# Redesigning a minibinder for a Leptospira HNH endonuclease domain protein

The target is an HNH endonuclease domain protein from Leptospira, possibly a single domain of it.

Target sequence: MKSNSRKKRKKIYKFKAEDFYQILDRQDYRCILTGRELLPENTNSEHIVPLRKGGNHEFNNICHVVAPLSKLKRYYTEEEIVHLAADIIKWKGEDYGYKEIQINFKKKK

Starting binder: MRTVEEIIKSKKSGRSLIASIRYFLRAAERGEFPGGDEESIESALRYLKRKIKKFAEEVKKELQ

Predicted starting complex, target first:
């Protein structure tokens, strides 16, 4: 005799076309991870806090990213991806023409 | 003298409007309107119409 009267069932959020464009506006039509311009051919929606990390499917937890980074954003937070990107550039950046790049991680305090 | 384009681009709402028009036109070229429902062209147009109205009101307010 539990759960029937203990809590209200949450309405399932349905992602609508208007929400898609509102999120584009929120991001100034740029990828939340890279700042690249978002166009129909390169845009995927993902969760800001991935579902597997406790995020909910709701308007305030949806973002748009460029398609190549969609799978990463599905499973990782922005912070994790930023650290991985920094590692990639430190390790491989010169091989691909990124010379004299300084990546300075500042401790906050 | 500033062009009309320069005036629009100086405002966040104007830049947003330009981006949304570009997005809409590219979607039309592809024949695909992302956003998750079957009437996504109408939804995109409704959203664009609202942004145009809001931008026009913002400009009107500045002219007072």
């Amino acid at each position: 005799m539990k759960s029937n009267s203990r809590k209200k069932r949450k309405k399932i959020y349905k992602f609508k076309a208007e929400d898609f464009y509102q999120i584009l506006d929120r991001q100034d039509y740029r990828c939340i991870l890279t700042g690249r311009e978002l166009l129909p051919e390169n845009t995927n929606s993902e969760h800001i806090v991935p579902l597997r990390k406790g995020g909910n499917h709701e308007f305030n937890n949806i973002c748009h990213v460029v398609a190549p980074l969609s799978k990463l954003k599905r499973y990782y937070t922005e912070e994790e991806i930023v650290h991985l990107a920094a590692d990639i550039i430190k390790w491989k950046g010169e091989d691909y023409g990124y010379k004299e790049i300084q990546i300075n991680f500042k401790k906050k305090k | 003298m500033r062009t009309v384009e320069e005036i629009i681009k100086s405002k966040k709402s104007g830049r947003s409007l330009i981006a949304s028009i570009r997005y809409f036109l590219r979607a039309a070229e592809r024949g695909e309107f992302p956003g998750g429902d079957e009437e996504s062209i109408e939804s995109a147009l409704r959203y664009l119409k609202r942004k145009i109205k809001k931008f026009a009101e913002e400009v009107k307010k500045e002219l007072q």

Nothing here was measured in an experiment: all structures and outcomes are computed predictions.

## Round 1: Y23I

Binder Tyr23, on helix 2, lies against the target's Phe20, Tyr21, Leu24, Tyr29, Leu38, Leu39 and Pro40. What happens when isoleucine takes its place?

The variant scores far below the starting binder, which remains the parent sequence, the best design so far. No reliable binding arrangement is predicted. A short, branched side chain probably cannot cover this hydrophobic patch as a ring does.

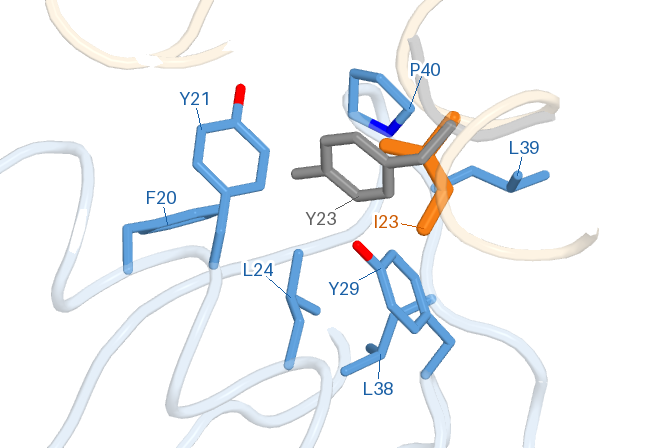
Y23I overlaid on the earlier pose, with the old side chain gray, the new one orange and target residues, including Phe20, Tyr29 and Leu38, blue. Here and below, any dashes link polar atoms that lie close in one sampled model; some don't hold up in repeat predictions, and the text doesn't count them.

## Round 2: A27Y and G35A

Binder Ala27, on helix 2, touches target Pro40, while the loop residue Gly35 grazes target Phe15, Lys16 and Ala17. How do tyrosine and alanine fare here?

Together they score below the parent sequence, and the binder's placement becomes uncertain. Tyrosine may crowd the interface, or the loop may need glycine's flexibility.

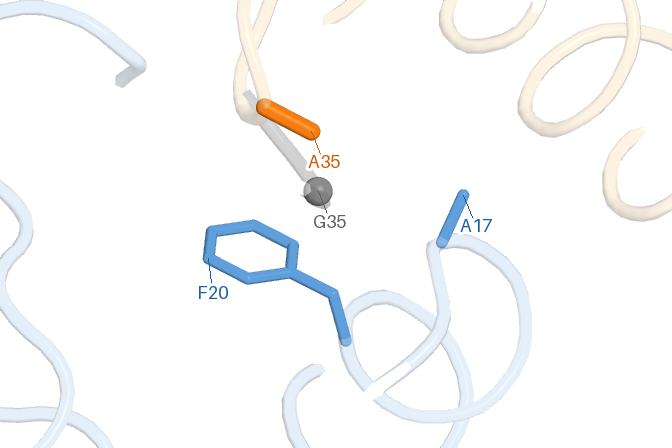
G35A overlaid on the earlier pose, near target Ala17 and Phe20.

## Round 3: K12E and G35S

On binder helix 2, Lys12 forms a salt bridge with target Asp28. What follows from reversing its charge and replacing the loop's Gly35 with serine?

This pair scores below the parent sequence. Binder Glu12 sits near the like charge of target Asp28, and Ser35 makes no lasting contact. Repulsion plausibly outweighs a new salt bridge between binder Arg30 and target Glu41, though losing glycine may also matter.

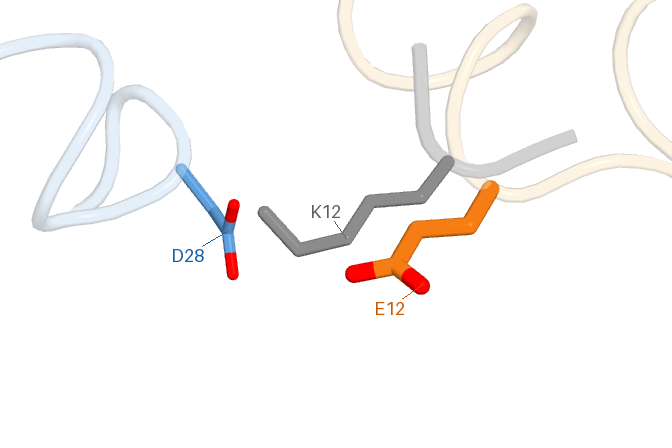
K12E beside target Asp28.

## Round 4: S20V and R30I

Binder Ser20 rests on target Tyr29, and binder Arg30 on target Glu41. What if both helix 2 positions become hydrophobic?

The result scores below the parent sequence. Ile30 meets target Pro40 and Glu41, but Val20 only skims target Tyr29, and the binder's Arg22 and Lys51 lose some packing. Branched side chains may disturb how the helix sits, although neither replacement is tested alone.

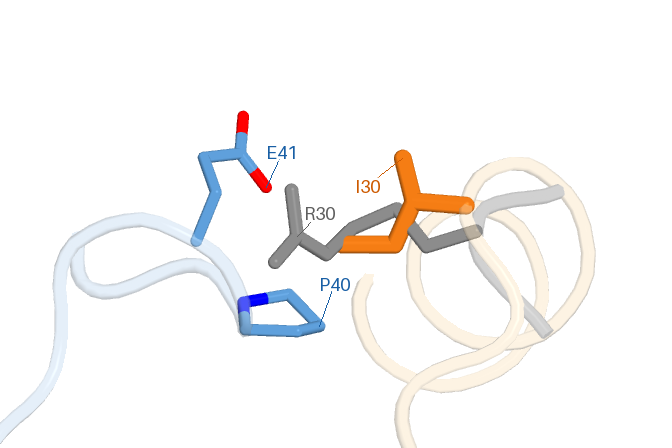
R30I with target Pro40 and Glu41.

## Round 5: R26A and R46A

Binder Arg26, on helix 2, lies along target Pro40 and forms a salt bridge with Glu41; binder Arg46, on helix 3, has no steady partner. What does trimming both to alanine do?

The trimmed design scores below the parent sequence. Ala26 retains only target Pro40, and Ala46 remains unengaged. Binder Tyr23 gains hydrogen bonds, but these apparently cannot offset the lost salt bridge and nearby packing.

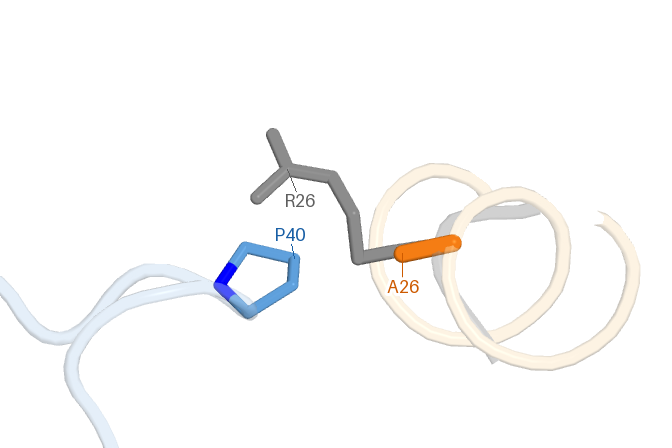
R26A near target Pro40, with the old binder overlaid on the new pose.

## Round 6: Y23V

The ring of binder Tyr23 covers the hydrophobic patch around target Leu24 and Leu38. How does valine compare?

Valine scores far below the parent sequence, with no dependable model of the complex. Like the isoleucine result, this suggests that hydrophobicity is insufficient without the ring's size and shape.

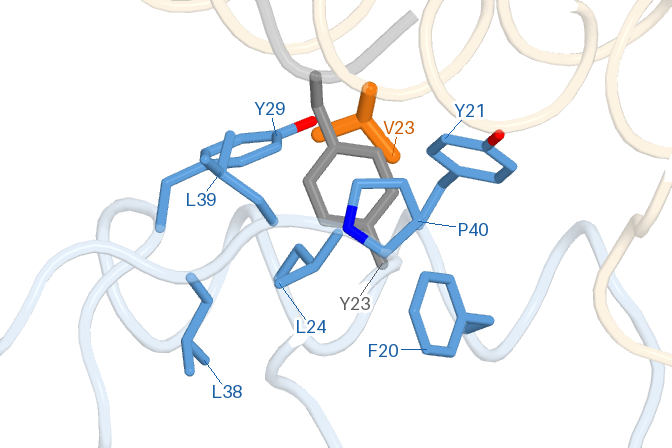
Y23V among target Phe20, Tyr21, Leu24, Tyr29 and Leu38.

## Round 7: S16A

Binder Ser16, on helix 2, hydrogen-bonds to target Asp25. Does removing its hydroxyl matter?

It does: the variant scores below the parent sequence and cannot be placed reliably on the target. The hydrogen bond probably helps position the helix against this acidic stretch.

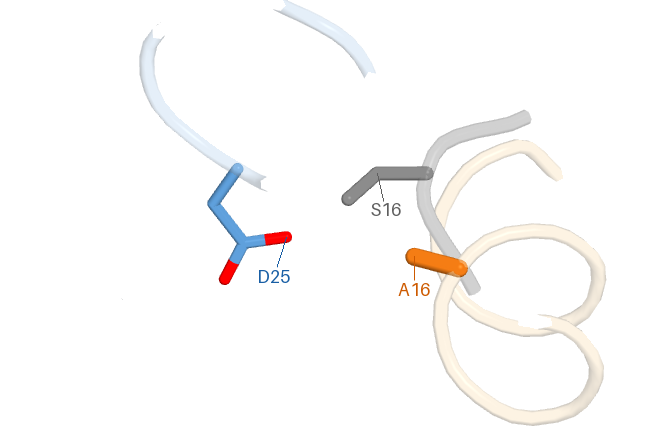
S16A beside target Asp25.

## Round 8: S20M, P34L and Y47K

Binder Ser20 touches target Tyr29, and Pro34, in the binder's loop, touches target Phe20. On helix 3, Tyr47 meets target Tyr21, Gln22 and Asp25, hydrogen-bonding to the last. Where do methionine, leucine and lysine leave the design?

It scores below the parent sequence. Met20 keeps target Tyr29 and Leu34 reaches target Ala17, Phe20 and Tyr21, but Lys47 finds no stable partner. Binder Ala44 and Lys51 also lose packing, so a loosened helix 3 is one plausible cause.

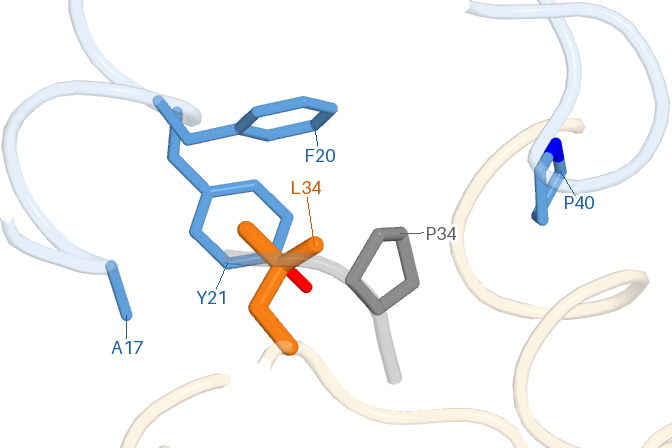
P34L with target Ala17, Phe20, Tyr21 and Pro40.

## Round 9: Y23F, E39N and R50K

Binder Tyr23 occupies the hydrophobic patch, while Glu39 in the loop and Arg50 on helix 3 make no steady contact. What comes of using phenylalanine, asparagine and lysine?

The combination scores above the parent sequence, and all three replacements carry forward. Phe23 keeps tyrosine's partners, while Asn39 and Lys50 brush target Ala17 and Asp25 respectively. Binder Pro34 gains a backbone hydrogen bond to target Tyr21, and binder Asp37 bonds to the backbone of target Ala17, although Tyr47 loses its bond to target Asp25. The patch may prefer a ring without a hydroxyl, but no replacement can be credited individually.

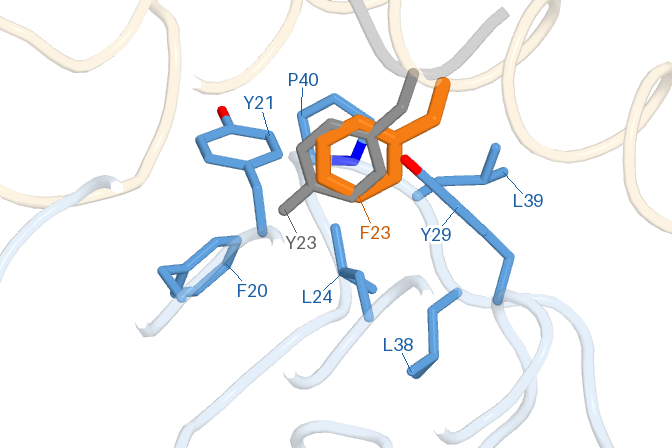
Y23F among target Phe20, Tyr21, Leu24, Tyr29 and Pro40.

## Round 10: A19N

Binder Ala19, on helix 2, sits against target Tyr29. How does asparagine do there?

Asparagine scores below the new parent sequence. It still touches target Tyr29, and hydrogen bonds appear elsewhere, but binder Asp37 loses its bond to target Ala17. The amide may give up contact with water without finding a polar partner.

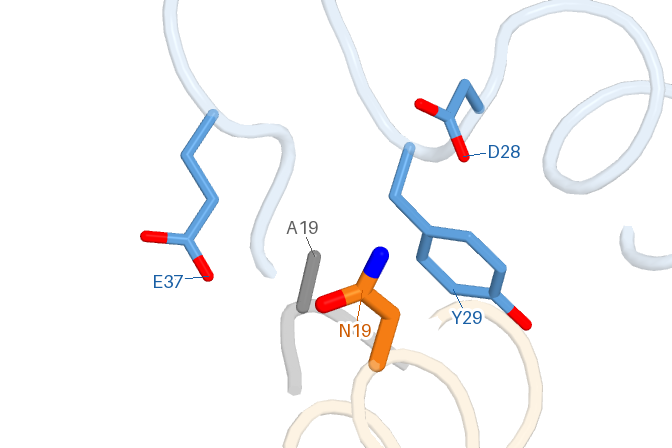
A19N near target Asp28, Tyr29 and Glu37.

## Round 11: K12R, R22M and A27L

Along binder helix 2, Lys12 now only grazes target Asp28, Arg22 touches target Leu39 and forms a salt bridge with Glu37, and Ala27 meets target Pro40. What is the net effect of arginine, methionine and leucine?

The trio scores below the parent sequence. Arg12 forms a salt bridge with target Asp28 and Leu27 contacts target Phe20 and Pro40, but Met22 merely brushes Pro40. Losing the charge pair with target Glu37 may cost more than the additions return.

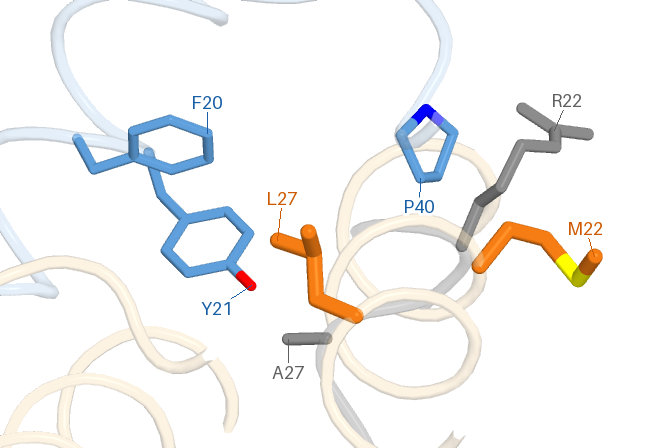
A27L and R22M near target Phe20, Tyr21 and Pro40, with the old binder overlaid on the new pose.

## Round 12: S40W and Y47H

On binder helix 3, Ser40 lightly touches target Ala17 and Tyr21. Tyr47 lies against target Tyr21, Gln22 and Asp25, now hydrogen-bonding to Gln22. How do tryptophan and histidine compare?

They score below the parent sequence. Trp40 makes only the same glancing contacts, and His47 loses target Gln22. Binder Pro34 and Ser43 also lose hydrogen bonds, perhaps because the bulky tryptophan displaces its neighbors.

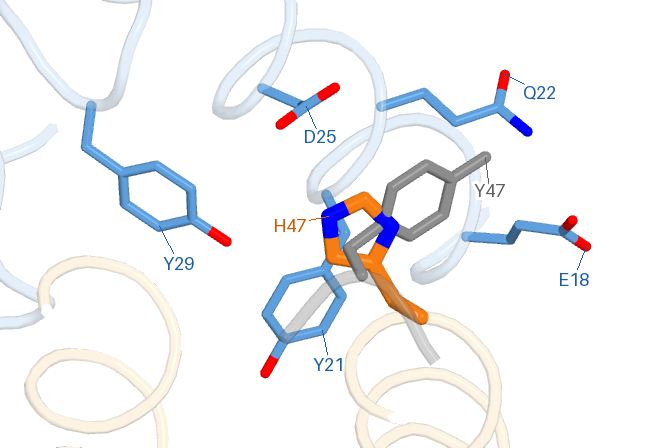
Y47H with target Glu18, Tyr21, Gln22 and Asp25.

## Round 13: R26A and D37R

Binder Arg26 pairs with target Glu41, and the loop's Asp37 hydrogen-bonds to the backbone of target Ala17. What happens when they become alanine and arginine?

The design scores far below the parent sequence. Ala26 keeps only target Pro40, Arg37 has no lasting contact, and the binder shifts, shedding packing along helix 2. Removing polar anchors from both helix and loop probably lets it slip.

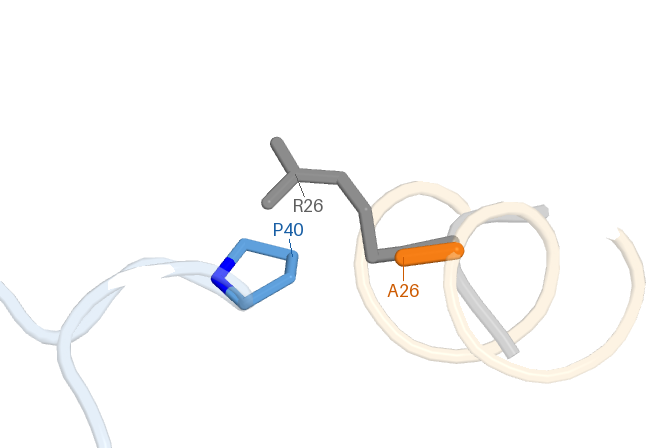
R26A beside target Pro40, with the old binder superimposed on the new pose.

## Round 14: D37F

Binder Asp37 meets target Ala17 through a hydrogen bond. What if the loop offers phenylalanine instead?

This version scores below the parent sequence, even though Phe37 spreads over target Phe15, Lys16, Ala17 and Phe20. The hydrogen bonds from binder positions 37 and 34 both disappear, and the added packing seems a poor exchange.

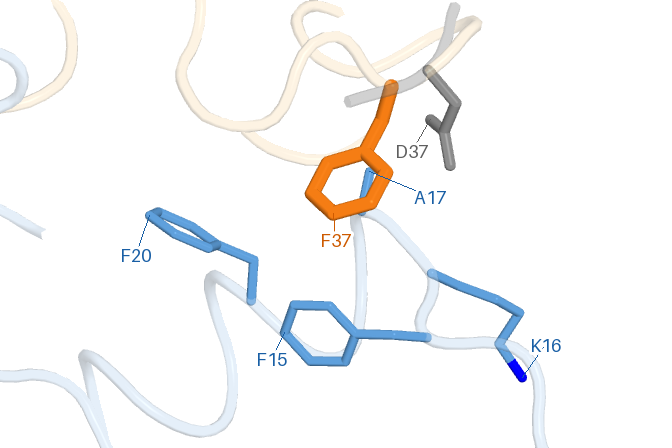
D37F with target Phe15, Lys16, Ala17 and Phe20.

## Round 15: A19R

Binder Ala19 touches only target Tyr29. How does a long, positively charged arginine fare?

Arginine scores above the parent sequence and is kept. It hydrogen-bonds to the backbone of target Asp28 and lies along the target's Tyr29, Arg30 and Glu37. Its reach, which asparagine lacks, probably gains enough to outweigh the nearby like charge of target Arg30.

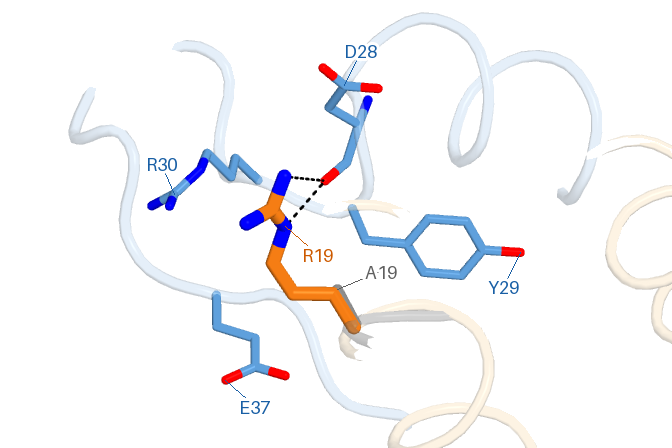
A19R with target Asp28, Tyr29, Arg30 and Glu37.

## Round 16: D37T

Binder Asp37 now rests against target Ala17 as well as bonding to its backbone. Can threonine, also small and polar, stand in?

Threonine scores below the parent sequence and makes no steady contact. Its hydroxyl likely cannot reproduce the carboxylate's geometry or charge.

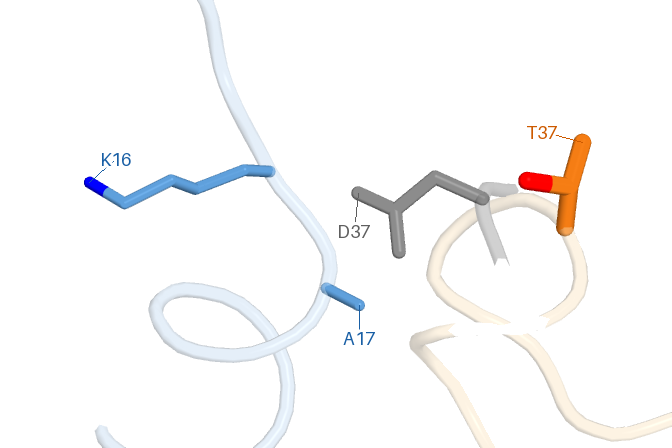
D37T near target Lys16 and Ala17.

## Round 17: R19S, F23L and A44S

Binder Arg19 bonds to target Asp28, Phe23 fills the hydrophobic patch, and Ala44, on helix 3, touches target Tyr21. What results from serine, leucine and serine?

The variant scores far below the parent sequence, and no convincing complex emerges. Earlier rounds make the missing ring the leading suspect, but either serine could contribute.

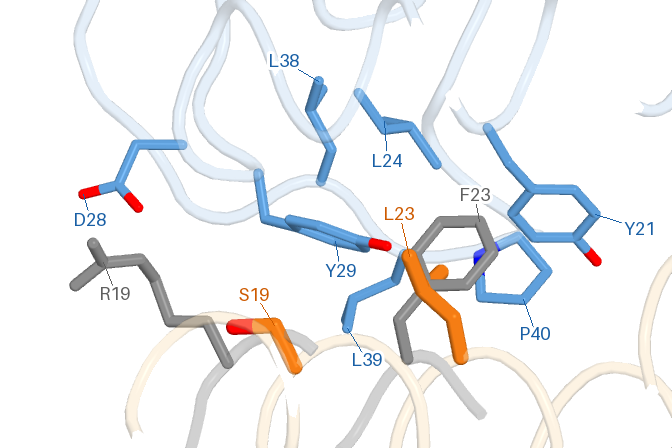
F23L and R19S near target Tyr21, Leu24, Asp28, Tyr29 and Leu38.

## Round 18: I41R

Binder Ile41, on helix 3, has no steady contact with the target. Does arginine change anything?

The design scores about level with the parent sequence, which stays as it is. Arg41 is likewise unengaged, which probably explains the tolerance, although binder Ser43 and Tyr47 lose some contact.

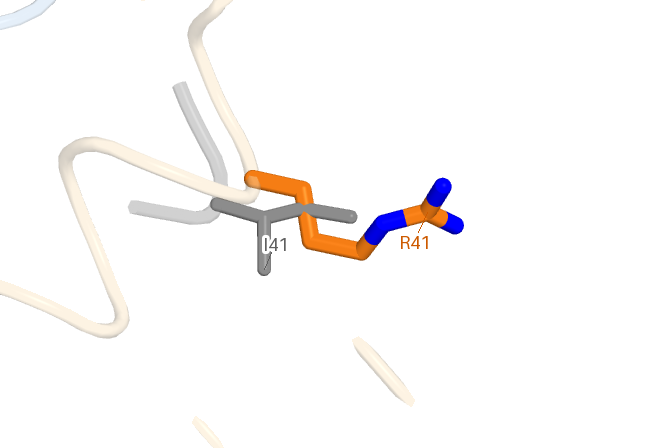
I41R, with no target residue near enough to draw.

## Round 19: I41R and Y47L

Binder Tyr47 now hydrogen-bonds to target Glu18 and Gln22 and also touches Tyr21 and Asp25. What happens when it becomes leucine while the unengaged Ile41 becomes arginine?

The pair scores above the parent sequence, and both replacements are kept. Leu47 contacts only target Tyr21 and Asp25, and Arg41 stays clear. Since I41R alone is neutral, Y47L probably supplies the gain. Leucine may fit against target Tyr21 better than the more polar tyrosine, histidine or lysine, but the contacts alone do not explain it.

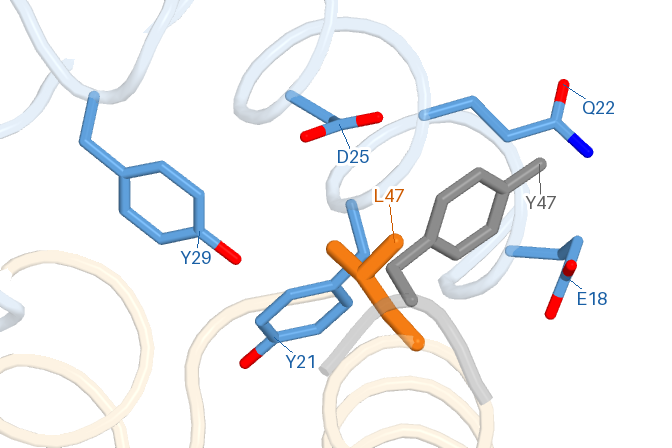
Y47L with target Glu18, Tyr21, Gln22 and Asp25.

## The resulting design

The best design overall carries A19R, Y23F, E39N, I41R, Y47L and R50K. It scores far above the starting binder, and its interface is predicted with confidence.

Final sequence: MRTVEEIIKSKKSGRSLIRSIRFFLRAAERGEFPGGDENSRESALRLLKKKIKKFAEEVKKELQ

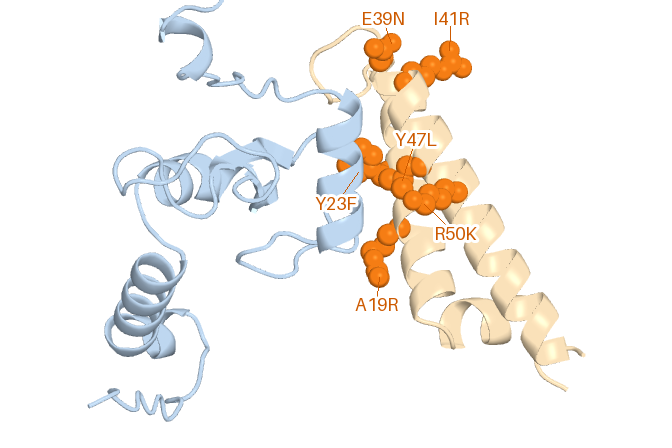
The whole final complex, with the target pale blue, the binder pale orange and side chains that differ from the start as orange spheres.

## What this target wants from a binder

Above all, the predictions favor an aromatic ring at binder position 23, covering the target's hydrophobic patch around Leu24, Tyr29 and Leu38. Arginines suit the acidic rim: binder Arg19 reaches target Asp28, Arg22 pairs with target Glu37, and Arg26 with target Glu41, though the last two are tested only in combinations. Binder Ser16 is favored over alanine, and its hydroxyl bonds to target Asp28 in the final model.

In the binder's loop, the predictions favor Asp37, bonded to the backbone of target Ala17. On helix 3 they appear to favor a hydrophobic Leu47 against target Tyr21, flanked in the final model by salt bridges from Arg46 to target Glu18 and from Lys51 to target Asp25.

They argue against aliphatic side chains at binder position 23, asparagine at 19, and trading the hydrogen bond at 37 for bulk. Less certainly, they also disfavor a negative charge near target Asp28.